Antibody substitutions against a Rieske domain-containing protein

The target was a Rieske domain-containing protein from Flavobacteriaceae, possibly a single domain of it: MKPYLYLFISLAFMACSKNSVDENCNFIPNIGVNESFNLVFEPFSRLSIGTSIYVPNYGYRGIFITNTGSGYVAFEATDPNHIPSPCSKLTLSGNNAICGCEDANTYNLFTGLPVNNSELRCRLKEYRAEKTGNTLRVYN

The starting antibody Fv, with heavy chain (HC) and light chain (LC) each numbered sequentially, was: VH: EVQLQESGPSLVKPSQTLSLTCSVTGDSITKNYWSWIRKFPGNKLEYMGYIYARGKTYYHPSLKSRISITRDTSKNQHYLQLSSVTTEDTATYYCANSPPKYWGEGTLVTVSA VL: DIVLTQSPATLSVTPGDSVSLSCRASQSVNMGLHWYQQKSHESPRLLIKYATTLESGIPSRFSGSGSGTDFTLSINSVETEDFGMYFCQQDFDDPLTFGGGTKLEIK

Predicted complex (target, then binder):
Amino acid sequence: MKPYLYLFISLAFMACSKNSVDENCNFIPNIGVNESFNLVFEPFSRLSIGTSIYVPNYGYRGIFITNTGSGYVAFEATDPNHIPSPCSKLTLSGNNAICGCEDANTYNLFTGLPVNNSELRCRLKEYRAEKTGNTLRVYN
Amino acid sequence: EVQLQESGPSLVKPSQTLSLTCSVTGDSITKNYWSWIRKFPGNKLEYMGYIYARGKTYYHPSLKSRISITRDTSKNQHYLQLSSVTTEDTATYYCANSPPKYWGEGTLVTVSA
Amino acid sequence: DIVLTQSPATLSVTPGDSVSLSCRASQSVNMGLHWYQQKSHESPRLLIKYATTLESGIPSRFSGSGSGTDFTLSINSVETEDFGMYFCQQDFDDPLTFGGGTKLEIK
């Protein structure tokens, strides 16, 4: 009994060996973000509790900002579960972000976690979001 | 190390189909995007298309009616087919990963009667 | 299509000179701009990825700058092995496109 279990475990380890170099989650370019947004003005004035907005032109393909009710969360609009490409731009659908590639990887914008494929290893790249008065600072 | 090698005929007649093979060693073709790129006389580069890790393809709009990129994961190869070729398709053809870091050596294909 | 315009078309320099090569995009490509070197009878060689990141194994005399529409490849103290063609390439939007190239030649 035990010898067969040991052999099975050993074979599984070899099958999952380090020949694959693409298991990490840092395919997205490390682009600096340090922006201050005024919550009084469009589009940020639309951030009521439980809403998400898309903000273009920051990070690699823009950022999503969600008002969670207890604070703000910000995510990169690029699918982290494959090498960046034109299709890997995420688009806003309610409180979800959906990849434009064929697999349509979908992420919850409150948590950054995948919602439609349990095999996805990477969560959305997160930016820090800190509110001071009417200013929301988003940075990494 | 990842290595790529193009293979196929160096001479193709007009109106025929150009068929090339890219053989990949050192990585699985299911874990990356794979591209075909050609260089015309005069040093003009054209990104012809690519195949996603999960098998979907993208083609340059000017080639979309004539191009097919496919793969065989069991052989770790991907393929280019370009139909109805003319002398304007004469070029050196490269396969590469995406973003292109590892390139094949290139193969010159001449389209001539 | 995003057009990448490289200038100058040809740059003649003496080894030891420092040079800058320009790539300008017809619309923003953010940081999705890459630089390649191609010498005669060789395949292209990736130098700089995502506008500013030096590829592993590339000499530190190469550097990249810019974002959006205006990009620069800089070579600090050109060496004789650096002569050849240089191409920029964008993968931010389809179709993927290359610039027309800059020839760096000895004078």
């Amino acid at each position: 009994m035990k010898p067969y279990l040991y052999l099975f475990i050993s074979l599984a380890f070899m099958a999952c060996s380090k020949n694959s170099v693409d298991e990490n989650c840092n395919f997205i370019p490390n682009i600096g973000v340090n922006e201050s947004f005024n919550l009084v003005f469009e589009p940020f004035s639309r951030l009521s509790i439980g809403t998400s907005i898309y903000v273009p032109n920051y990070g690699y393909r823009g950022i999503f900002i969600t008002n969670t009710g207890s604070g703000y969360v910000a995510f990169e609009a690029t699918d982290p579960n494959h090498i960046p490409s034109p299709c890997s731009k995420l688009t806003l659908s309610g409180n979800n972000a959906i990849c434009g590639c064929e697999d349509a990887n979908t992420y919850n914008l409150f948590t950054g976690l995948p919602v439609n494929n349990s095999e996805l290893r990477c969560r959305l790249k997160e930016y820090r979001a800190e509110k001071t008065g009417n200013t929301l600072r988003v940075y990494n | 190390e990842v290595q790529l090698q193009e293979s196929g005929p160096s001479l193709v007649k007009p109106s025929q189909t150009l068929s090339l093979t890219c053989s990949v060693t050192g990585d699985s073709i299911t874990k990356n995007y794979w591209s075909w790129i050609r260089k015309f006389p005069g040093n003009k580069l054209e990104y012809m298309g690519y195949i996603y890790a999960r098998g979907k393809t993208y083609y340059h709009p000017s080639l979309k009616s004539r191009i097919s990129i496919t793969r065989d994961t069991s052989k770790n190869q991907h393929y280019l087919q370009l139909s109805s070729v003319t002398t304007e398709d004469t070029a050196t053809y490269y396969c590469a990963n995406s973003p292109p870091k590892y390139w094949g050596e290139g193969t010159l294909v001449t389209v001539s009667a | 299509d995003i057009v990448l315009t490289q200038s100058p078309a040809t740059l003649s320099v003496t080894p030891g000179d420092s040079v800058s090569l320009s790539c300008r995009a017809s619309q923003s490509v953010n940081m999705g701009l890459h630089w390649y070197q191609q010498k005669s009878h060789e395949s292209p060689r990736l130098l700089i990825k995502y506008a500013t990141t030096l590829e592993s194994g590339i000499p530190s005399r190469f550097s990249g700058s810019g974002s959006g529409t205006d990009f620069t490849l800089s070579i600090n103290s050109v060496e004789t092995e650096d002569f050849g063609m240089y191409f920029c390439q964008q993968d931010f939007d389809d179709p993927l496109t290359f610039g027309g190239g800059t020839k760096l030649e000895i004078k």

All structures and changes in binding described here were predicted by computation, and none was measured.

The first step was HC Y33K, in CDR-H1. The tyrosine had hydrogen-bonded to target His82 and the Ile83 backbone, and rested against Ile83 and Ser85. The substitution was predicted to be beneficial, and the variant became the parent sequence. Lysine gave up those contacts for a hydrogen bond to target Ser85, while LC Met31 gained contact with target Pro29 and LC Tyr50 traded target Tyr60 for Pro84. A slender, flexible donor may have let the light chain settle better than the ring had.

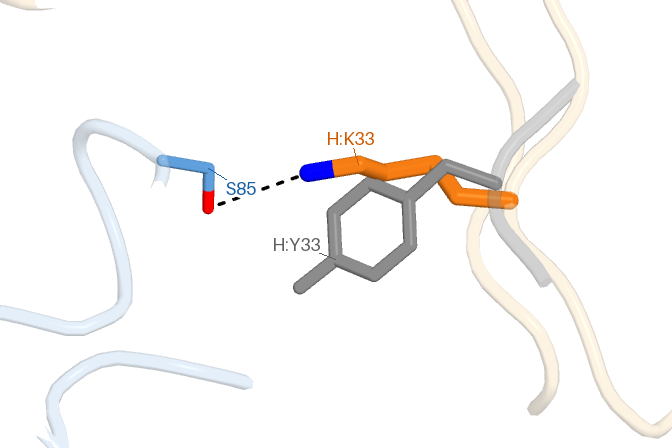
HC Y33K beside target Ser85, with the old binder laid onto the new pose and, as in all close-ups, the old side chain gray, the new one orange and target residues blue. These views use one predicted model apiece and draw its polar contacts as dashes; the text counts only contacts that most of the models share.

The second step combined HC G55M, HC S98E and LC L54I. The glycine had grazed target Glu102, and the other two residues had made no persistent contact. A large loss was predicted, and the parent sequence was kept. The new side chains added no contacts, and HC Tyr52 left target Cys87. Replacing glycine may have strained CDR-H2, though the effects could not be separated.

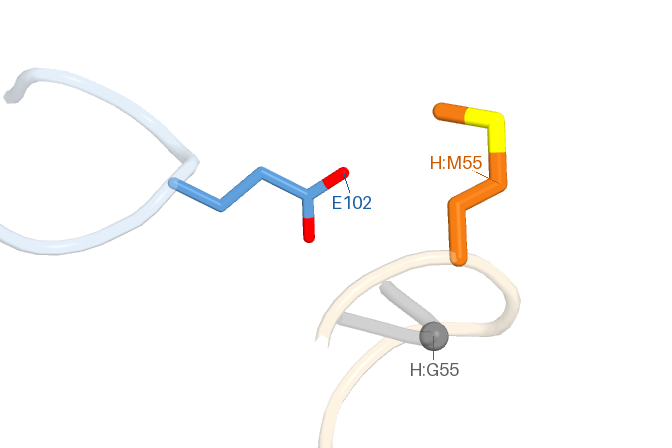
HC G55M with target Glu102.

HC Y52M, LC G32N and LC D93S came next. The tyrosine had lain against target Cys87, the glycine had brushed Tyr60, and the aspartate had skimmed Arg61 and Pro86. The variant scored far below the parent sequence and was dropped. No reliable binding arrangement emerged, so contacts could not identify the cause.

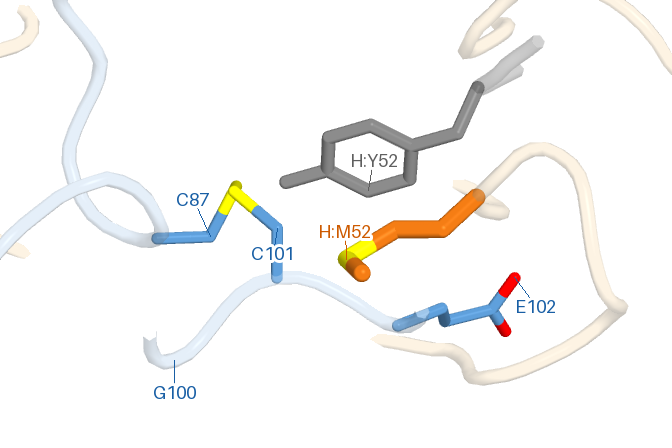
HC Y52M with target Cys87, Gly100, Cys101 and Glu102.

Step four paired HC R54E with HC S98T. The arginine had leaned on target Glu102, while the serine had no lasting contact. The pair was computed to be strongly unfavorable and was discarded. The complex could not be modelled with confidence. Charge reversal beside target Glu102 and Asp103 was a plausible, unproven cause.

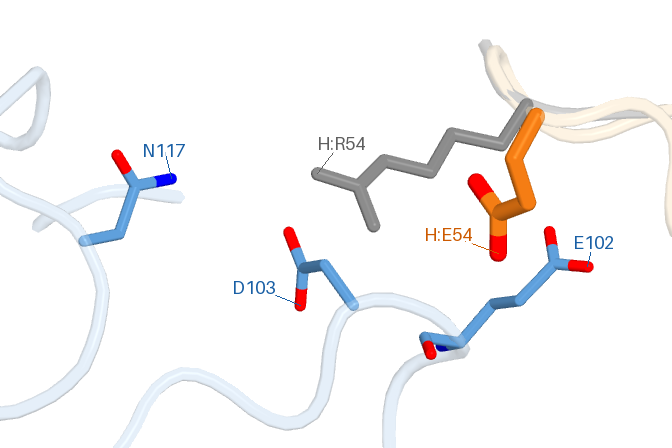
HC R54E with target Glu102, Asp103 and Asn117, the variant laid onto the earlier design's pose.

In step five, CDR-L3 received LC D91G and LC F92I. The aspartate had lightly touched target Tyr60, Arg61 and Pro84 through Pro86. The phenylalanine had packed against Tyr60 and Arg61, bonding to the latter through its own backbone. The changes were predicted to be highly deleterious and were not kept. The antibody's placement became uncertain. A branched isoleucine may have been a poor replacement for a flat ring, or glycine may have loosened the loop.

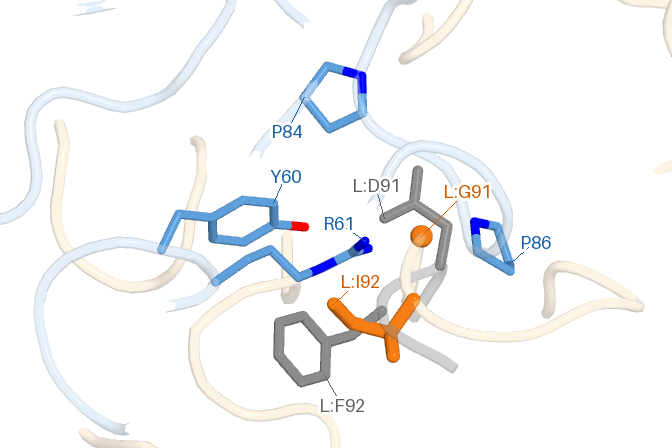
LC F92I and LC D91G with target Tyr60, Arg61, Pro84 and Pro86.

Step six introduced HC P99F, LC N30R and LC F92M. The proline had contacted target Ile83, and the phenylalanine Tyr60 and Arg61. The asparagine had lain against target Tyr60 and hydrogen-bonded to the backbone of Gly59 and Tyr60. The predicted loss was large, leaving the parent sequence in place. No dependable structure resulted, perhaps because both light-chain residues that gripped target Tyr60 had changed at once.

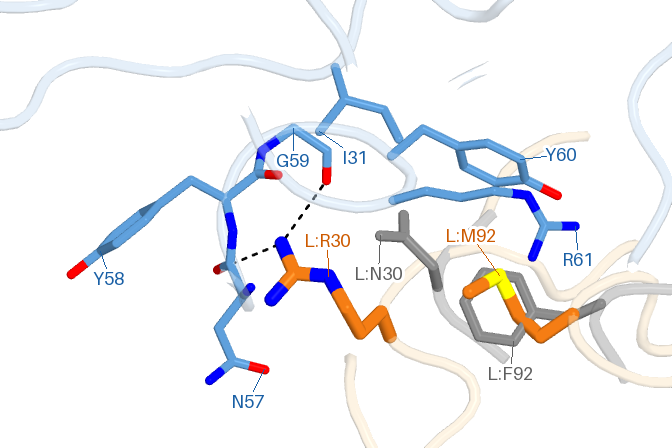
LC N30R and LC F92M with target Ile31 and Asn57 through Arg61.

The seventh step brought together HC R54P, LC D93S and LC L96I. The arginine had met target Glu102, the aspartate had bordered Arg61 and Pro86, and the leucine had rested on Pro86. This variant scored below the parent sequence and was set aside. Isoleucine still packed against target Pro86 and serine grazed it, but proline made no stable contact. HC Lys56 also lost target Glu102, and HC Tyr52 lost Cys87. The damage thus appeared to center on CDR-H2, which a rigid proline could have reshaped.

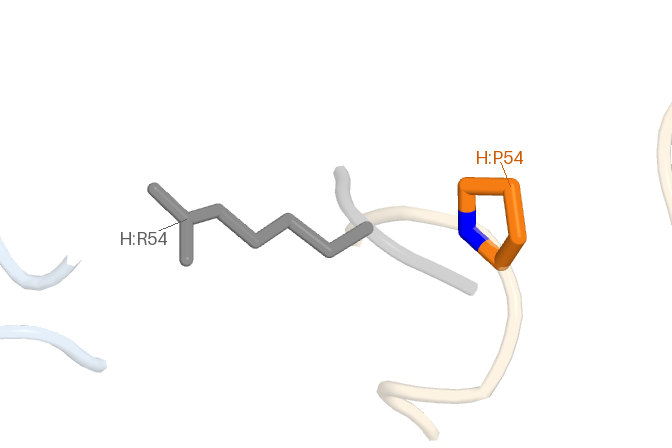
HC R54P, with the old binder laid onto the new pose and no target residue near enough to draw.

HC K56N was tested alone in step eight. The lysine had lain along target Glu102 and hydrogen-bonded to it through its own backbone. The substitution was computed to be very unfavorable and was rejected. Modelling gave no trustworthy complex. Since asparagine could offer the same backbone bond, the length or positive charge of lysine probably mattered.

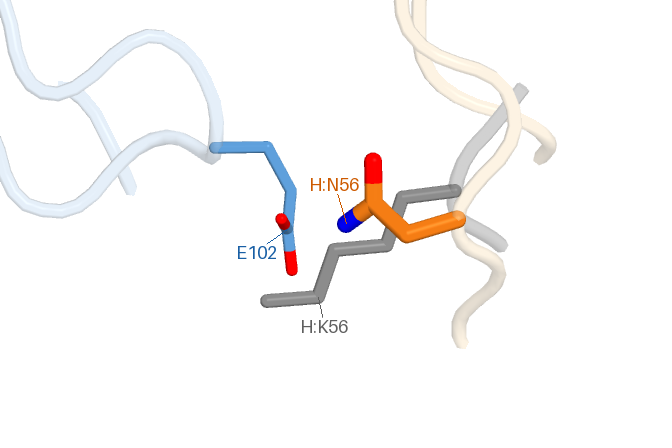
HC K56N with target Glu102.

Step nine joined HC G55P to LC D91E. The glycine had sat at the edge of target Glu102, and the aspartate had loosely met Tyr60, Arg61 and Pro84 through Pro86. The variant scored well below the parent sequence, which was retained. Its position on the target was unresolved. Proline might have distorted the heavy-chain turn, or the longer acid might have crowded its site.

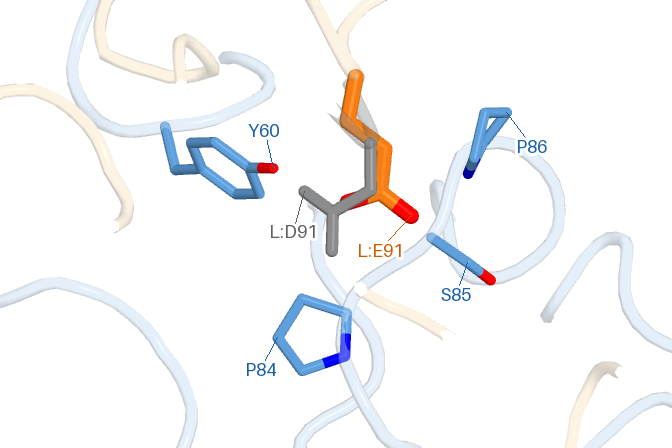
LC D91E with target Tyr60, Pro84, Ser85 and Pro86.

The tenth step, HC G55K, changed only the glycine that grazed target Glu102. It was predicted to be deleterious and was not adopted. Lysine found no steady partner despite the nearby acid. HC Lys56 lost its backbone bond to target Glu102, and HC Tyr52 again left Cys87. Together with the methionine and proline variants, this suggested that the turn needed the backbone freedom of glycine.

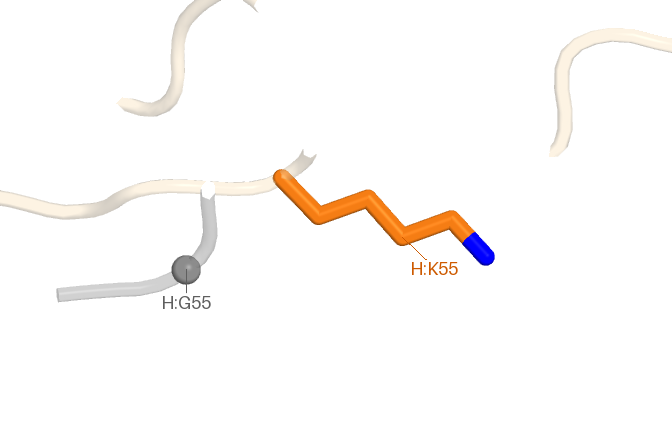
HC G55K, with no target residue near enough to draw.

Step eleven comprised HC Y52L, LC G32D and LC Y50L. The heavy-chain tyrosine had touched target Cys87, the glycine had just reached Tyr60, and the light-chain tyrosine had covered Pro29 and Pro84. A steep predicted loss ruled the combination out. No convincing pose was found. Removing an aromatic ring from those prolines could have been costly, as could placing a charge beside target Tyr60.

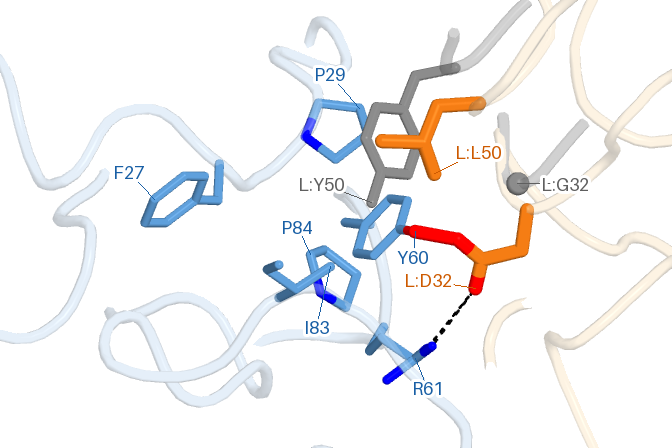
LC Y50L and LC G32D with target Phe27, Pro29, Tyr60, Arg61, Ile83 and Pro84.

Step twelve was LC G32V alone, at the CDR-L1 glycine that brushed target Tyr60. It was computed to be unfavorable, and the parent sequence stood. Valine did pack against Tyr60, but the antibody shifted. HC Lys33 gained a hydrogen bond to the target Pro84 backbone, and HC Tyr52 engaged Ser85. Meanwhile HC Lys56 lost its bond to target Glu102, LC Asn30 its packing on Tyr60, and LC Met31 its contact with Pro29. The added bulk seemed to act as a wedge.

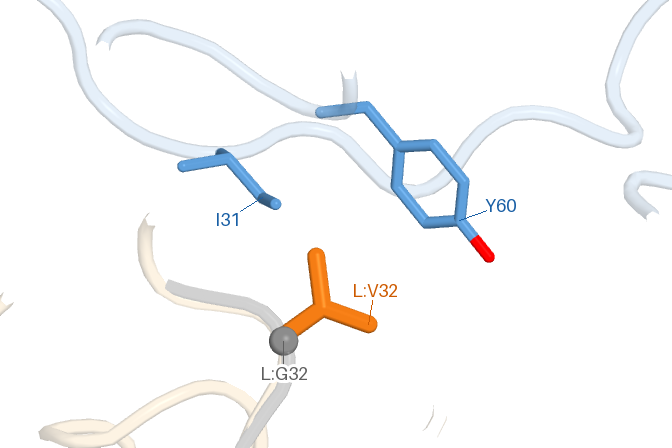
LC G32V with target Ile31 and Tyr60, the old binder laid onto the new pose.

In step thirteen, HC Y52G accompanied LC D93E. The tyrosine had rested on target Cys87, and the aspartate had lightly touched Arg61 and Pro86. A large gain was predicted, and this variant became the parent sequence. Glycine only grazed target Glu102 and glutamate only Pro86, so their own contacts did not explain the gain. In this design, however, the backbone of HC residues 53 to 56 hydrogen-bonded to target Glu102. Removing the ring may have let the loop close around that acid, although neither substitution was tested alone.

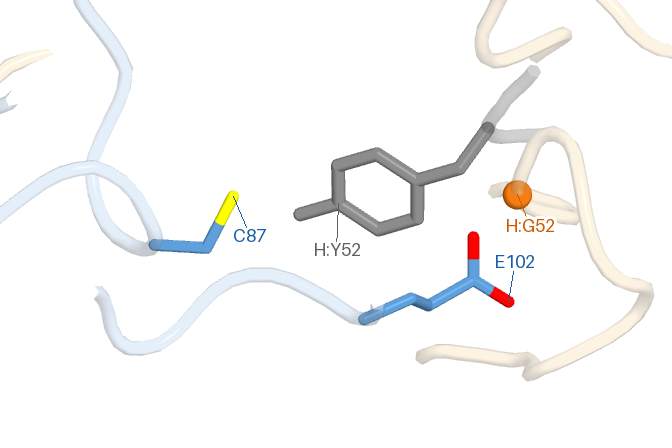
HC Y52G with target Cys87 and Glu102.

Step fourteen made HC A53G and HC R54K. Both original residues had bonded to target Glu102 through their backbones, and the arginine had also packed against Glu102 and Asp103. The pair was predicted to be neutral and was not carried forward. Both backbone bonds survived, although lysine no longer packed against target Asp103 and HC Gly55 lost its bond to Glu102. Conserving the positive charge and most of the loop's hold apparently sufficed.

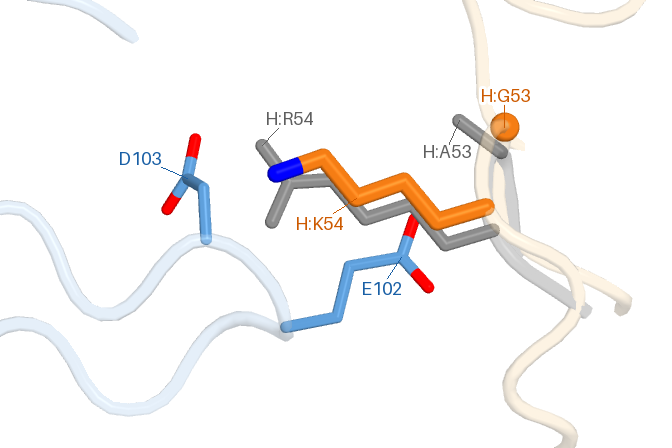
HC R54K and HC A53G with target Glu102 and Asp103.

The fifteenth step combined HC A53G, HC S98E and LC D91N. The alanine had made a backbone bond to target Glu102, the serine had no regular partner, and the aspartate had only skimmed Tyr60, Arg61 and Pro84 through Pro86. The variant scored above the parent sequence and replaced it. Glycine kept the backbone bond, and glutamate brushed target Ile83 and Ser85. Asparagine packed against Ser85 and hydrogen-bonded to the target Pro84 backbone, as LC Tyr50 now also did. An amide can donate to a backbone carbonyl where a carboxylate cannot, making LC D91N a likely contributor, though it was not isolated.

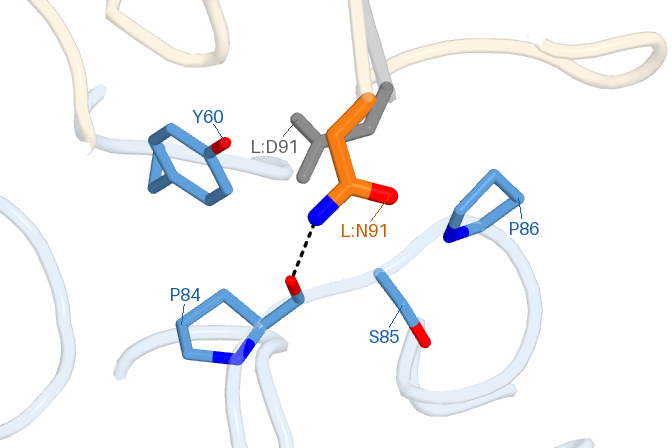
LC D91N with target Tyr60, Pro84, Ser85 and Pro86.

Step sixteen tried HC R54K, LC Y50E and LC L96R. The arginine had engaged target Glu102 and Asp103, and the leucine Pro86. The tyrosine had covered target Pro29, Ile83 and Pro84 and bonded to the Pro84 backbone. The set was computed to be markedly unfavorable and was discarded. Lysine retained only target Glu102, and the new arginine still met Pro86. Glutamate kept both prolines and bonded to target Tyr60, but lost Ile83 and the Pro84 bond. HC Lys33 and LC Asn91 released target Ser85, although HC Pro99 gained Ile83 and LC Met31 gained Tyr60. As HC R54K had been tolerated in step fourteen, the new charges against nonpolar prolines were the likelier cause.

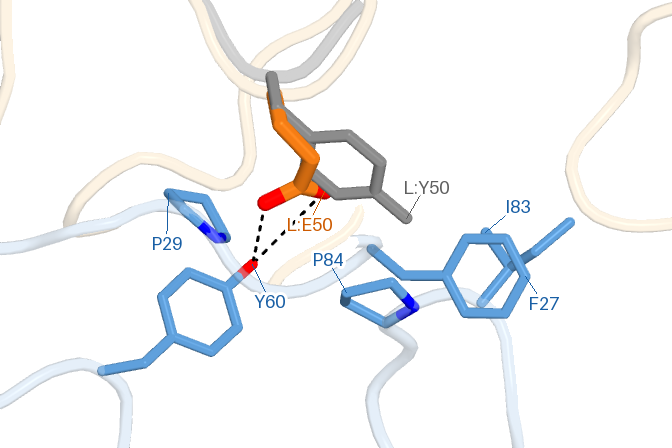
LC Y50E with target Phe27, Pro29, Tyr60, Ile83 and Pro84.

Step seventeen, LC G32Q, replaced the glycine at the edge of target Tyr60. It was predicted to be strongly deleterious, and the parent sequence was kept. No credible complex was obtained. Like the valine, asparagine and aspartate variants, it was consistent with a site that had little room for a side chain.

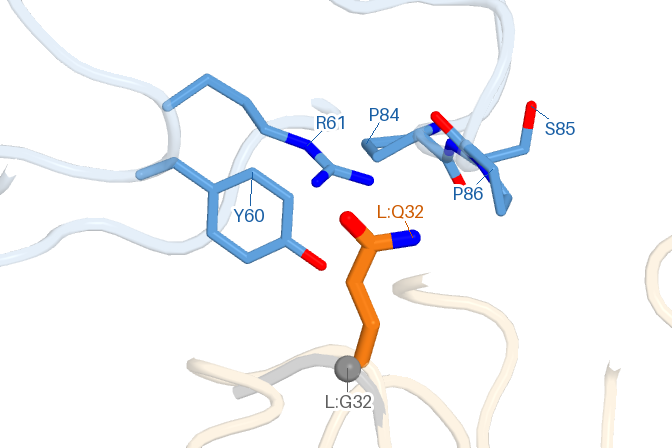
LC G32Q with target Tyr60, Arg61, Pro84, Ser85 and Pro86, the variant laid onto the earlier design's pose.

The best design came from step fifteen and carried HC Y33K, Y52G, A53G and S98E with LC D91N and D93E. Its interface was modelled with confidence, and its predicted binding was far better than that of the starting antibody.

Its sequence was: VH: EVQLQESGPSLVKPSQTLSLTCSVTGDSITKNKWSWIRKFPGNKLEYMGYIGGRGKTYYHPSLKSRISITRDTSKNQHYLQLSSVTTEDTATYYCANEPPKYWGEGTLVTVSA VL: DIVLTQSPATLSVTPGDSVSLSCRASQSVNMGLHWYQQKSHESPRLLIKYATTLESGIPSRFSGSGSGTDFTLSINSVETEDFGMYFCQQNFEDPLTFGGGTKLEIK

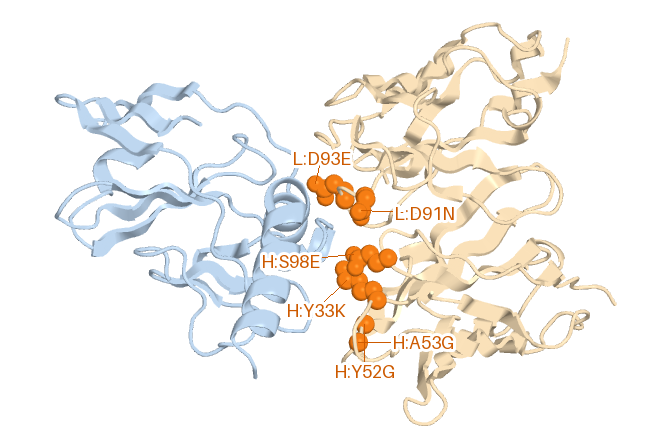
The final complex, with the target pale blue, the binder pale orange and side chains that differ from the start as orange spheres.

Overall, the predictions favored a binder that held three patches of this target. At target Glu102 and Asp103, they favored a glycine-rich CDR-H2 offering backbone hydrogen bonds, with glycine at HC 52 and 55, arginine or lysine at HC 54, and lysine at HC 56. Along target Ile83 through Pro86, they favored the hydrogen-bond donors HC Lys33 and LC Asn91, an aromatic LC Tyr50 and a nonpolar LC Leu96. Around target Pro29, Ile31, Tyr60 and Arg61, the favored design kept the amide of LC Asn30, the nonpolar LC Met31 and the ring of LC Phe92.

The clearest things to avoid, each predicted to be deleterious on its own, were added bulk at LC 32, lysine in place of HC Gly55 and asparagine in place of HC Lys56. With less certainty, since they came in combinations, the predictions also disfavored proline in CDR-H2, an acid at HC 54, loss of the ring at LC 92, and new charges at LC 50 and 96.